# Side-chain swaps in a minibinder against RecX

A phenylalanine on a loop of RecX, a regulatory protein from Thermotogales, offered an aromatic surface for a helix to rest against. A 66-residue minibinder covered this ring and the neighbouring target helices.

Target sequence: MRKRRQSKYELQSNRNNLDSFESHNEWEDEKGYQNSKQLNRSSKKRAKSDPLSVALRFIKFRARSQWEVENRLKKEGFSDEVINQTIEKLKESGFIDDEKFAYLYAYDSLVIHYKGPYRIRYELRQLHVDEYVIEDAIKKVLEEVDVQEIIEKLTKGLDEHKKREKLYRHGFGGDW

Starting binder: MTAAEALEIMTDVLTAAQSGEYEIRPPYYDNWIQFFENLVKMFPDSKDAQEVLAQMKEHIARLRAQ

Predicted complex (target, then binder):
Amino acid sequence: MRKRRQSKYELQSNRNNLDSFESHNEWEDEKGYQNSKQLNRSSKKRAKSDPLSVALRFIKFRARSQWEVENRLKKEGFSDEVINQTIEKLKESGFIDDEKFAYLYAYDSLVIHYKGPYRIRYELRQLHVDEYVIEDAIKKVLEEVDVQEIIEKLTKGLDEHKKREKLYRHGFGGDW
Amino acid sequence: MTAAEALEIMTDVLTAAQSGEYEIRPPYYDNWIQFFENLVKMFPDSKDAQEVLAQMKEHIARLRAQ
Repeated sequence: MRKRRQSKYELQSNRNNLDSFESHNEWEDEKGYQNSKQLNRSSKKRAKSDPLSVALRFIKFRARSQWEVENRLKKEGFSDEVINQTIEKLKESGFIDDEKFAYLYAYDSLVIHYKGPYRIRYELRQLHVDEYVIEDAIKKVLEEVDVQEIIEKLTKGLDEHKKREKLYRHGFGGDW
Repeated sequence: MTAAEALEIMTDVLTAAQSGEYEIRPPYYDNWIQFFENLVKMFPDSKDAQEVLAQMKEHIARLRAQ
């Protein structure tokens, strides 16, 4: 019982956000995350914000790895000591959690973007998620999702050679 | 961070979800409830934040029933 989504988050690209990182992300395949930029366009630029506010605005609408939040705070010019204190508070309060992040990232990657385990693993490593956390997240998602149905949709109408090539390109590797 | 800033964040997410501009998918249901609860915990005297949390829980309950 699969639901097709028509996300209105594709109200896109015609509007630029002055935060170039998040504007850059508008050009990726992750369509469901454009709403945060839409809301931010109606906001005036802040003269300054405390690090917790910066972090929480960064993670509304999109879960983030701890490393991503650290980098966002560094980009804002906070010292390492302030960043470390803010990260500890965010973890203690439950606002960042790499186990939860990895699961959500893997689920969306597979179900929405048709990315296989090899590509999911590579991308989570680039986001500095621990290896045991990555493998646990992939295992949980593979137990919940009908991967063969996704593979069939991805490779519909292709001969065997093109099917294998596409599966490798999408990160499904040898045994699918 | 102020209570007004927390309320703005919660309201932004809730209104985007209610309008359909942000579709909360099932793996995110508990994530959003916890996120709102954590903000309410930081500002326990904010009745507005408590009301927005209640509305998010109600919205998610409707999504679960679909």

The binder's second helix lay over that phenylalanine, target F95, and reached target L104, Y107 and D108. Its first helix ran past target L56, R57, K60 and F61. All structures and effects described here came from computational prediction, and none was measured.

Each design was compared with the parent, meaning the best binder so far. Swaps always refer to binder residues.

## E21S

E21, in a binder loop, only grazed target K8 and Y9. With serine there, predicted affinity held steady, and the parent was kept. S21 found no lasting partner, suggesting that this peripheral position contributed little.

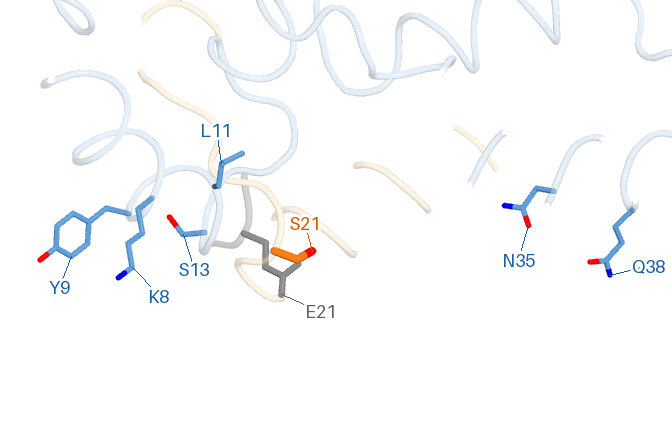
E21S near target K8 and Y9, with the old side chain gray, the new one orange and target residues blue. Here and below, any dashes link polar atoms that lie close in one sampled model; the discussion ignores those that don't recur across predictions.

## I9W

In the binder's first helix, I9 rested against target L56, R57 and K60. Tryptophan lowered predicted affinity and was dropped. W9 hydrogen-bonded to the backbone of target L56 and reached F95, but the binder moved, losing its E8 salt bridge and some second-helix packing. The large ring probably cost more nearby than it gained locally.

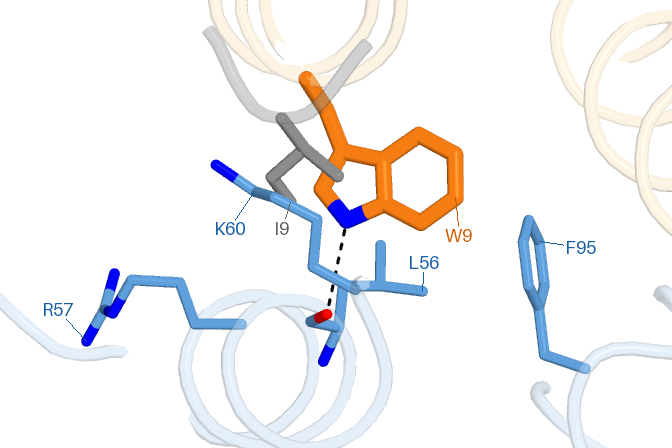
I9W among target L56, R57, K60 and F95.

## N38V

N38, on the binder's second helix, hydrogen-bonded to the backbone of target S93 and leaned on F95. Predicted affinity fell sharply with valine, so asparagine stayed. V38 made no stable contact, and in the shifted complex binder V13 and A16 left target F61. Valine's side chain cannot hydrogen-bond, so the swap likely removed an anchor that positioned the whole binder.

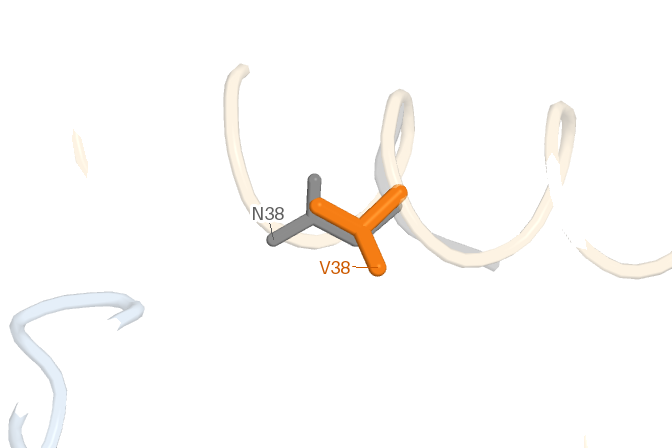
N38V, with the old binder superimposed on the new pose.

## E8D + E23Y

The binder's first-helix E8 formed a salt bridge with target R57, while its loop residue E23 brushed target Y9. The pair left predicted affinity about level and was not adopted. D8 kept the bridge, and Y23 had no steady partner. Packing on target F61 was lost, so the contacts did not fully explain the even result.

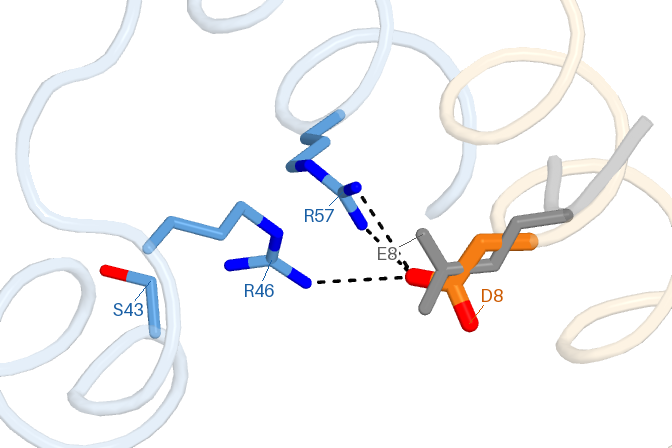
E8D with target S43, R46 and R57.

## P27V

Near the start of the binder's second helix, P27 lay against target Y107. Predicted affinity rose with valine, and this design became the parent. V27 touched both L104 and Y107 of the target. The broader hydrophobic contact apparently outweighed the loss of binder Y28's hydrogen bond to target D108.

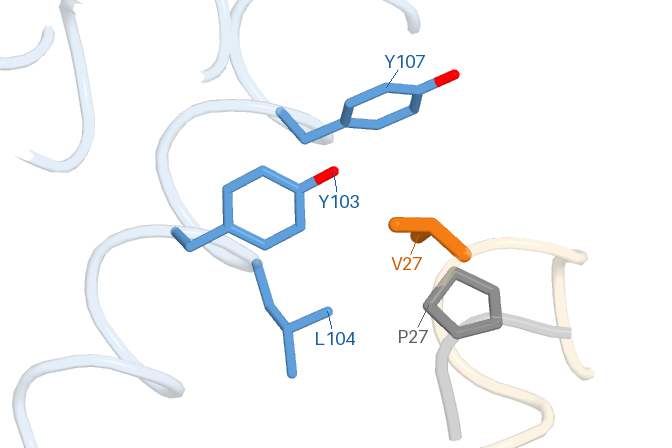
P27V beside target Y103, L104 and Y107.

## M1N

The binder's terminal M1 nestled against target L52 and L56, its backbone hydrogen-bonded to target D50. Asparagine brought a fall in predicted affinity, and methionine was retained. N1 lost those contacts, although binder T2 and L39 picked up similar ones. A short polar side chain was probably a poor match for the leucines.

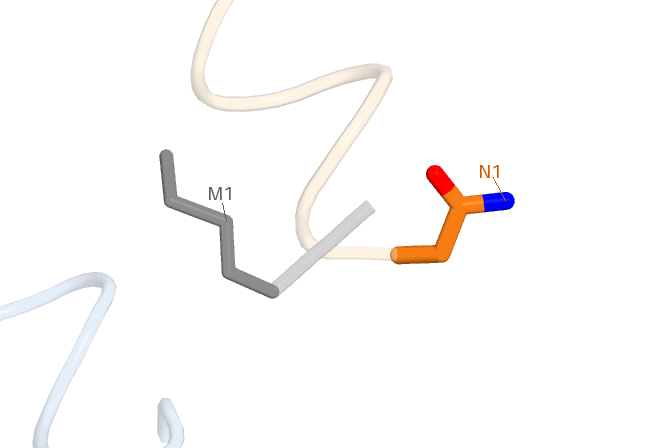
M1N, with the earlier binder overlaid on the new pose.

## I9V + R25K

Binder I9 touched target L56, R57 and K60, while R25, in the binder loop, paired with target D108 and lay against I112. Together the swaps cut predicted affinity steeply, and neither was kept. V9 no longer reached L56, whereas K25 preserved the salt bridge but traded I112 for a hydrogen bond to target H113. Either loss of nonpolar contact could have been responsible.

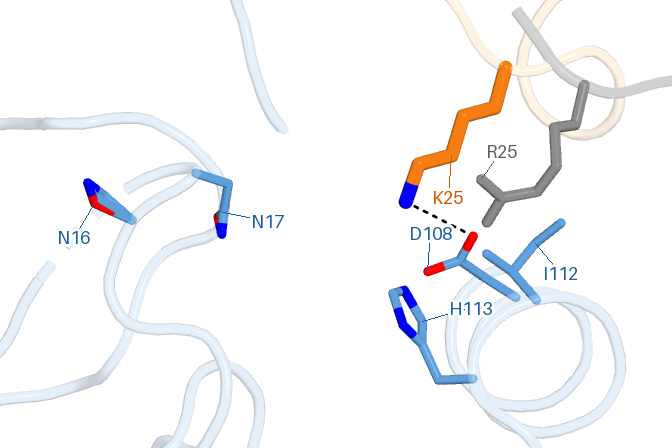
R25K near target D108, I112 and H113.

## E23L + F35W

Binder E23 had no regular partner in this parent, while second-helix F35 sat among target L56, I59, K60 and F95. A large fall in predicted affinity followed, leaving the parent in place. L23 stayed free and W35 touched the same residues as before, so the contacts offered no explanation. Crowding by the larger ring was plausible, but that swap was not tested alone.

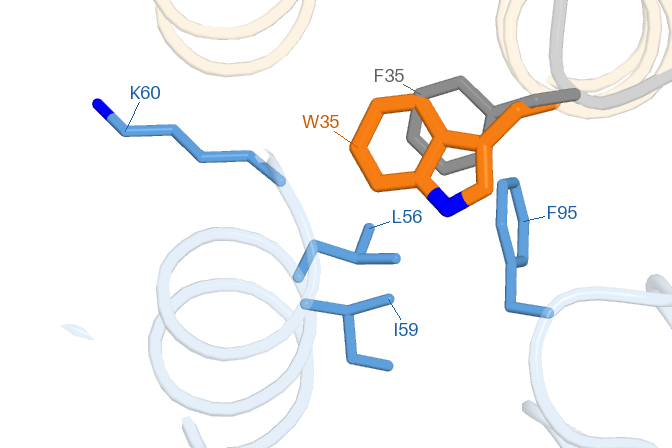
F35W among target L56, I59, K60 and F95.

## L39I

From the binder's second helix, L39 pressed on target F95. Its isomer made no appreciable difference to predicted affinity, and leucine remained. I39 met the same ring, which seemed to tolerate either branching pattern.

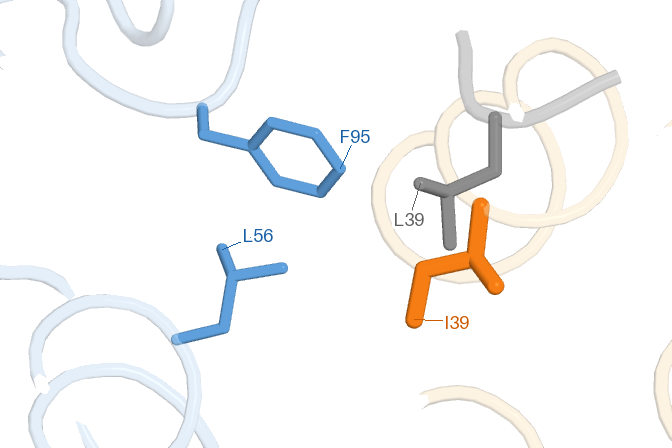
L39I beside target L56 and F95.

## M1H + Y28V

Binder M1 contacted target D50, L52 and L56, and second-helix Y28 lay on target L104 and D108. Predicted affinity dropped far below that of the parent, which was retained. Neither new residue held a contact, and binder W32 came away from target K60 and F61. Loosening separate parts of the interface together probably caused the fall, though each swap's share was unknown.

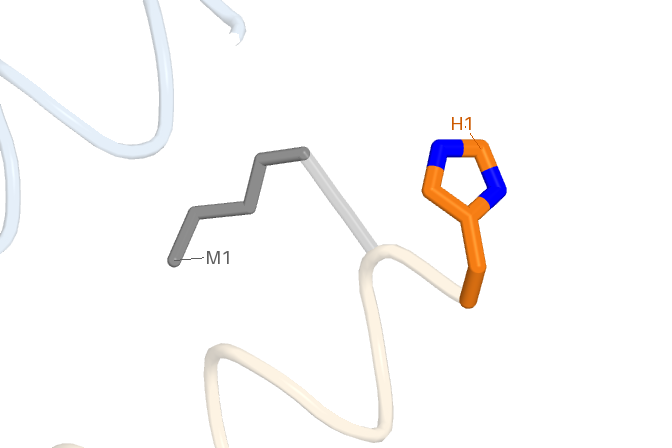
M1H, with the old binder aligned to the new pose.

## E5L

E5, in the binder's first helix, hydrogen-bonded to target S53 but sat near the like charge of target D50. Predicted affinity fell with leucine, and the swap was discarded. L5 rested against target S53 and R57 without a hydrogen bond. At this polar patch, an acid's interactions seemed worth more than relief from repulsion.

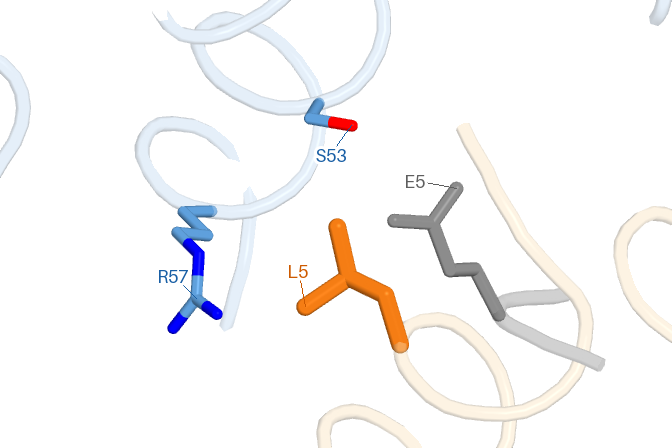
E5L next to target S53 and R57.

## E5D + Y28H

This design shortened binder E5, the partner of target S53, and replaced binder Y28, which covered target L104 and D108. Predicted affinity rose, and both swaps entered the parent. D5 kept the S53 bond and added a salt bridge to target R57. H28 stayed on L104 and hydrogen-bonded to D108, while binder V27 gained target Y103. Either new polar interaction might have helped.

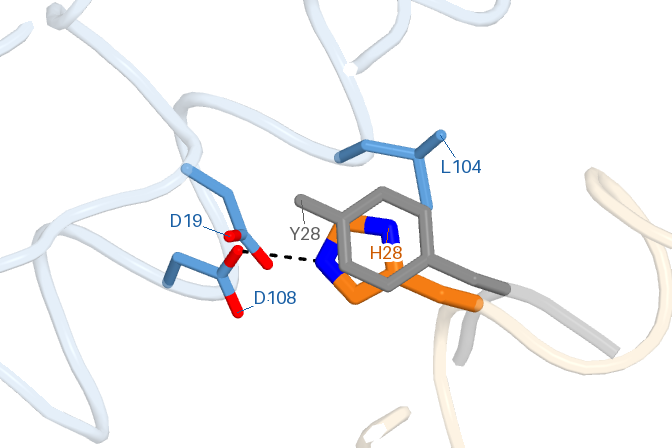
Y28H with target D19, L104 and D108.

## W32M

In the current parent, the binder's second-helix W32 leaned on target K60. Methionine raised predicted affinity and was carried forward. M32 itself scarcely reached K60, but the binder resettled: V13 and A16 met target F61, and Y22 hydrogen-bonded to its backbone, although D5 lost target S53. Removing the bulky ring may have let the first helix and loop close around F61.

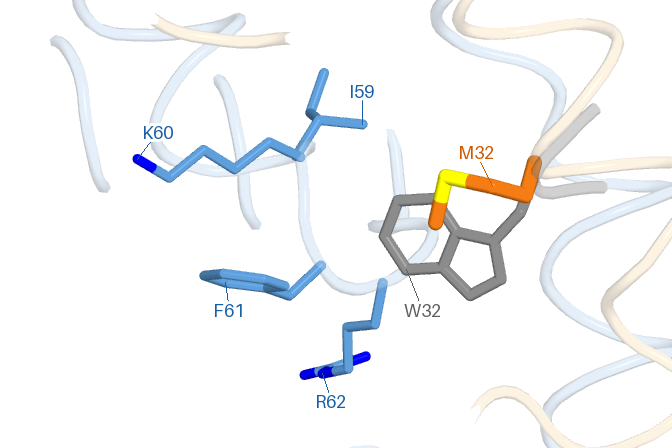
W32M near target I59, K60, F61 and R62.

## D5E

Binder D5 formed a salt bridge to target R57 and remained close to target D50. Restoring glutamate left predicted affinity essentially unchanged, so the parent kept aspartate. E5 exchanged the bridge for a hydrogen bond to target S53. Either acid evidently served, which pointed to Y28H as the likelier source of the earlier paired gain, although position 32 had since changed.

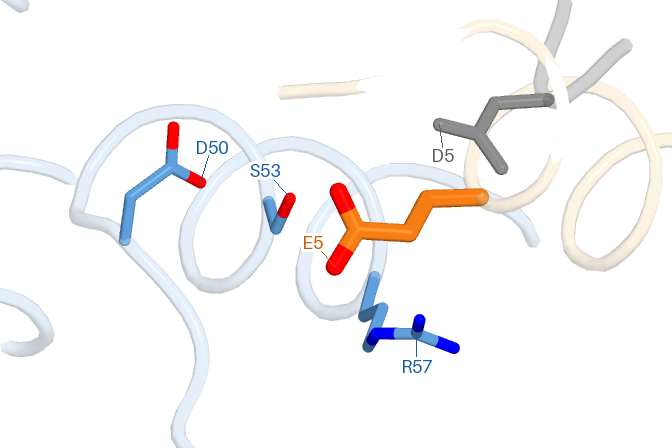
D5E among target D50, S53 and R57.

## D12Q + M32E

The binder's first-helix D12 made a salt bridge with target K60, which binder M32 only skimmed. Predicted affinity stayed about where it was, and the parent stood. Q12 hydrogen-bonded to the lysine, E32 hardly touched it, and binder M42 gained target L52. Both positions appeared tolerant, though opposing effects could have cancelled.

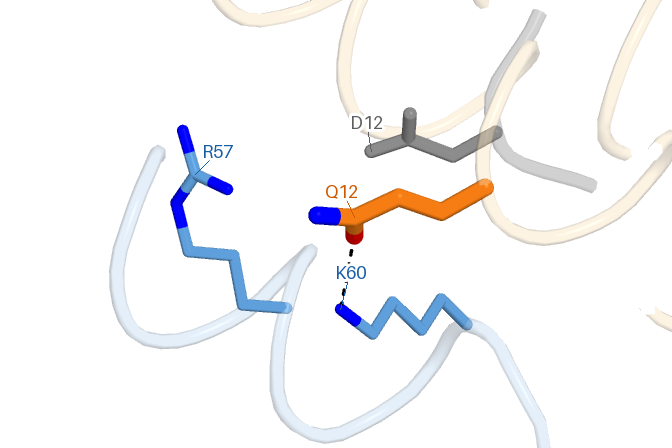
D12Q beside target R57 and K60.

## V13L + H28N

V13, on the binder's first helix, touched target K60 and F61, while binder H28 lay on target L104 and hydrogen-bonded to D108. This combination reduced predicted affinity and was set aside. Binder L13 and A16 both lost F61, N28 barely reached its neighbours, and V27 lost target Y103. Leucine may have been too large, asparagine too small, or both.

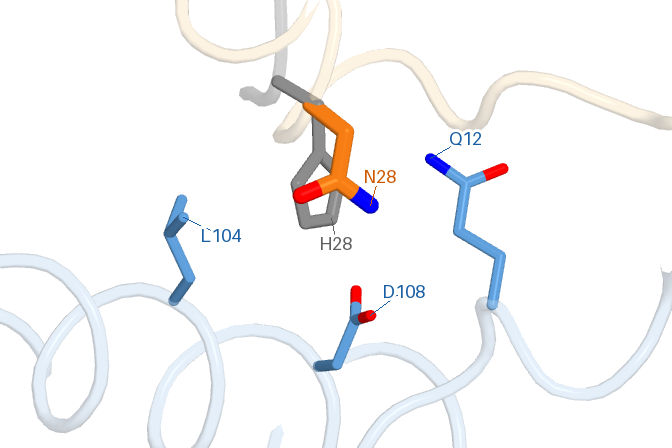
H28N near target Q12, L104 and D108.

## E5D + P27V + Y28H + W32M

The best design overall combined these swaps, and its predicted affinity stood far above that of the starting binder. Its interface was modelled with confidence.

Final binder: MTAADALEIMTDVLTAAQSGEYEIRPVHYDNMIQFFENLVKMFPDSKDAQEVLAQMKEHIARLRAQ

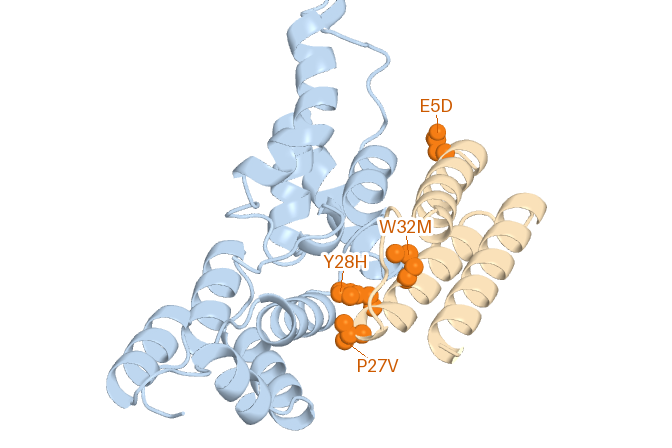
The whole final complex, with the target pale blue, the binder pale orange and the side chains from E5D + P27V + Y28H + W32M as orange spheres.

## What this target wanted from a binder

The predictions favored closely fitted hydrophobic side chains: binder M1 and I9 around target L56, binder V13, A16 and Y22 around target F61, and binder F35, L39 and M42 on target F95. Valine at binder position 27 suited target L104 and Y107, while position 32 did better with methionine than with tryptophan.

Among polar residues, they favored binder N38 against the target backbone at S93 and G94, either acid at position 5, and probably histidine at position 28 facing target D108. The best design also retained salt bridges from binder E8, D12 and R25 to target R57, K60 and D108, respectively.

The single swaps argued against tryptophan at binder position 9, asparagine at 1, leucine at 5 and especially valine at 38. The paired swaps warned, less specifically, against shrinking positions 9, 25 or 28 to valine, lysine and valine or asparagine, respectively, and against enlarging positions 13 or 35.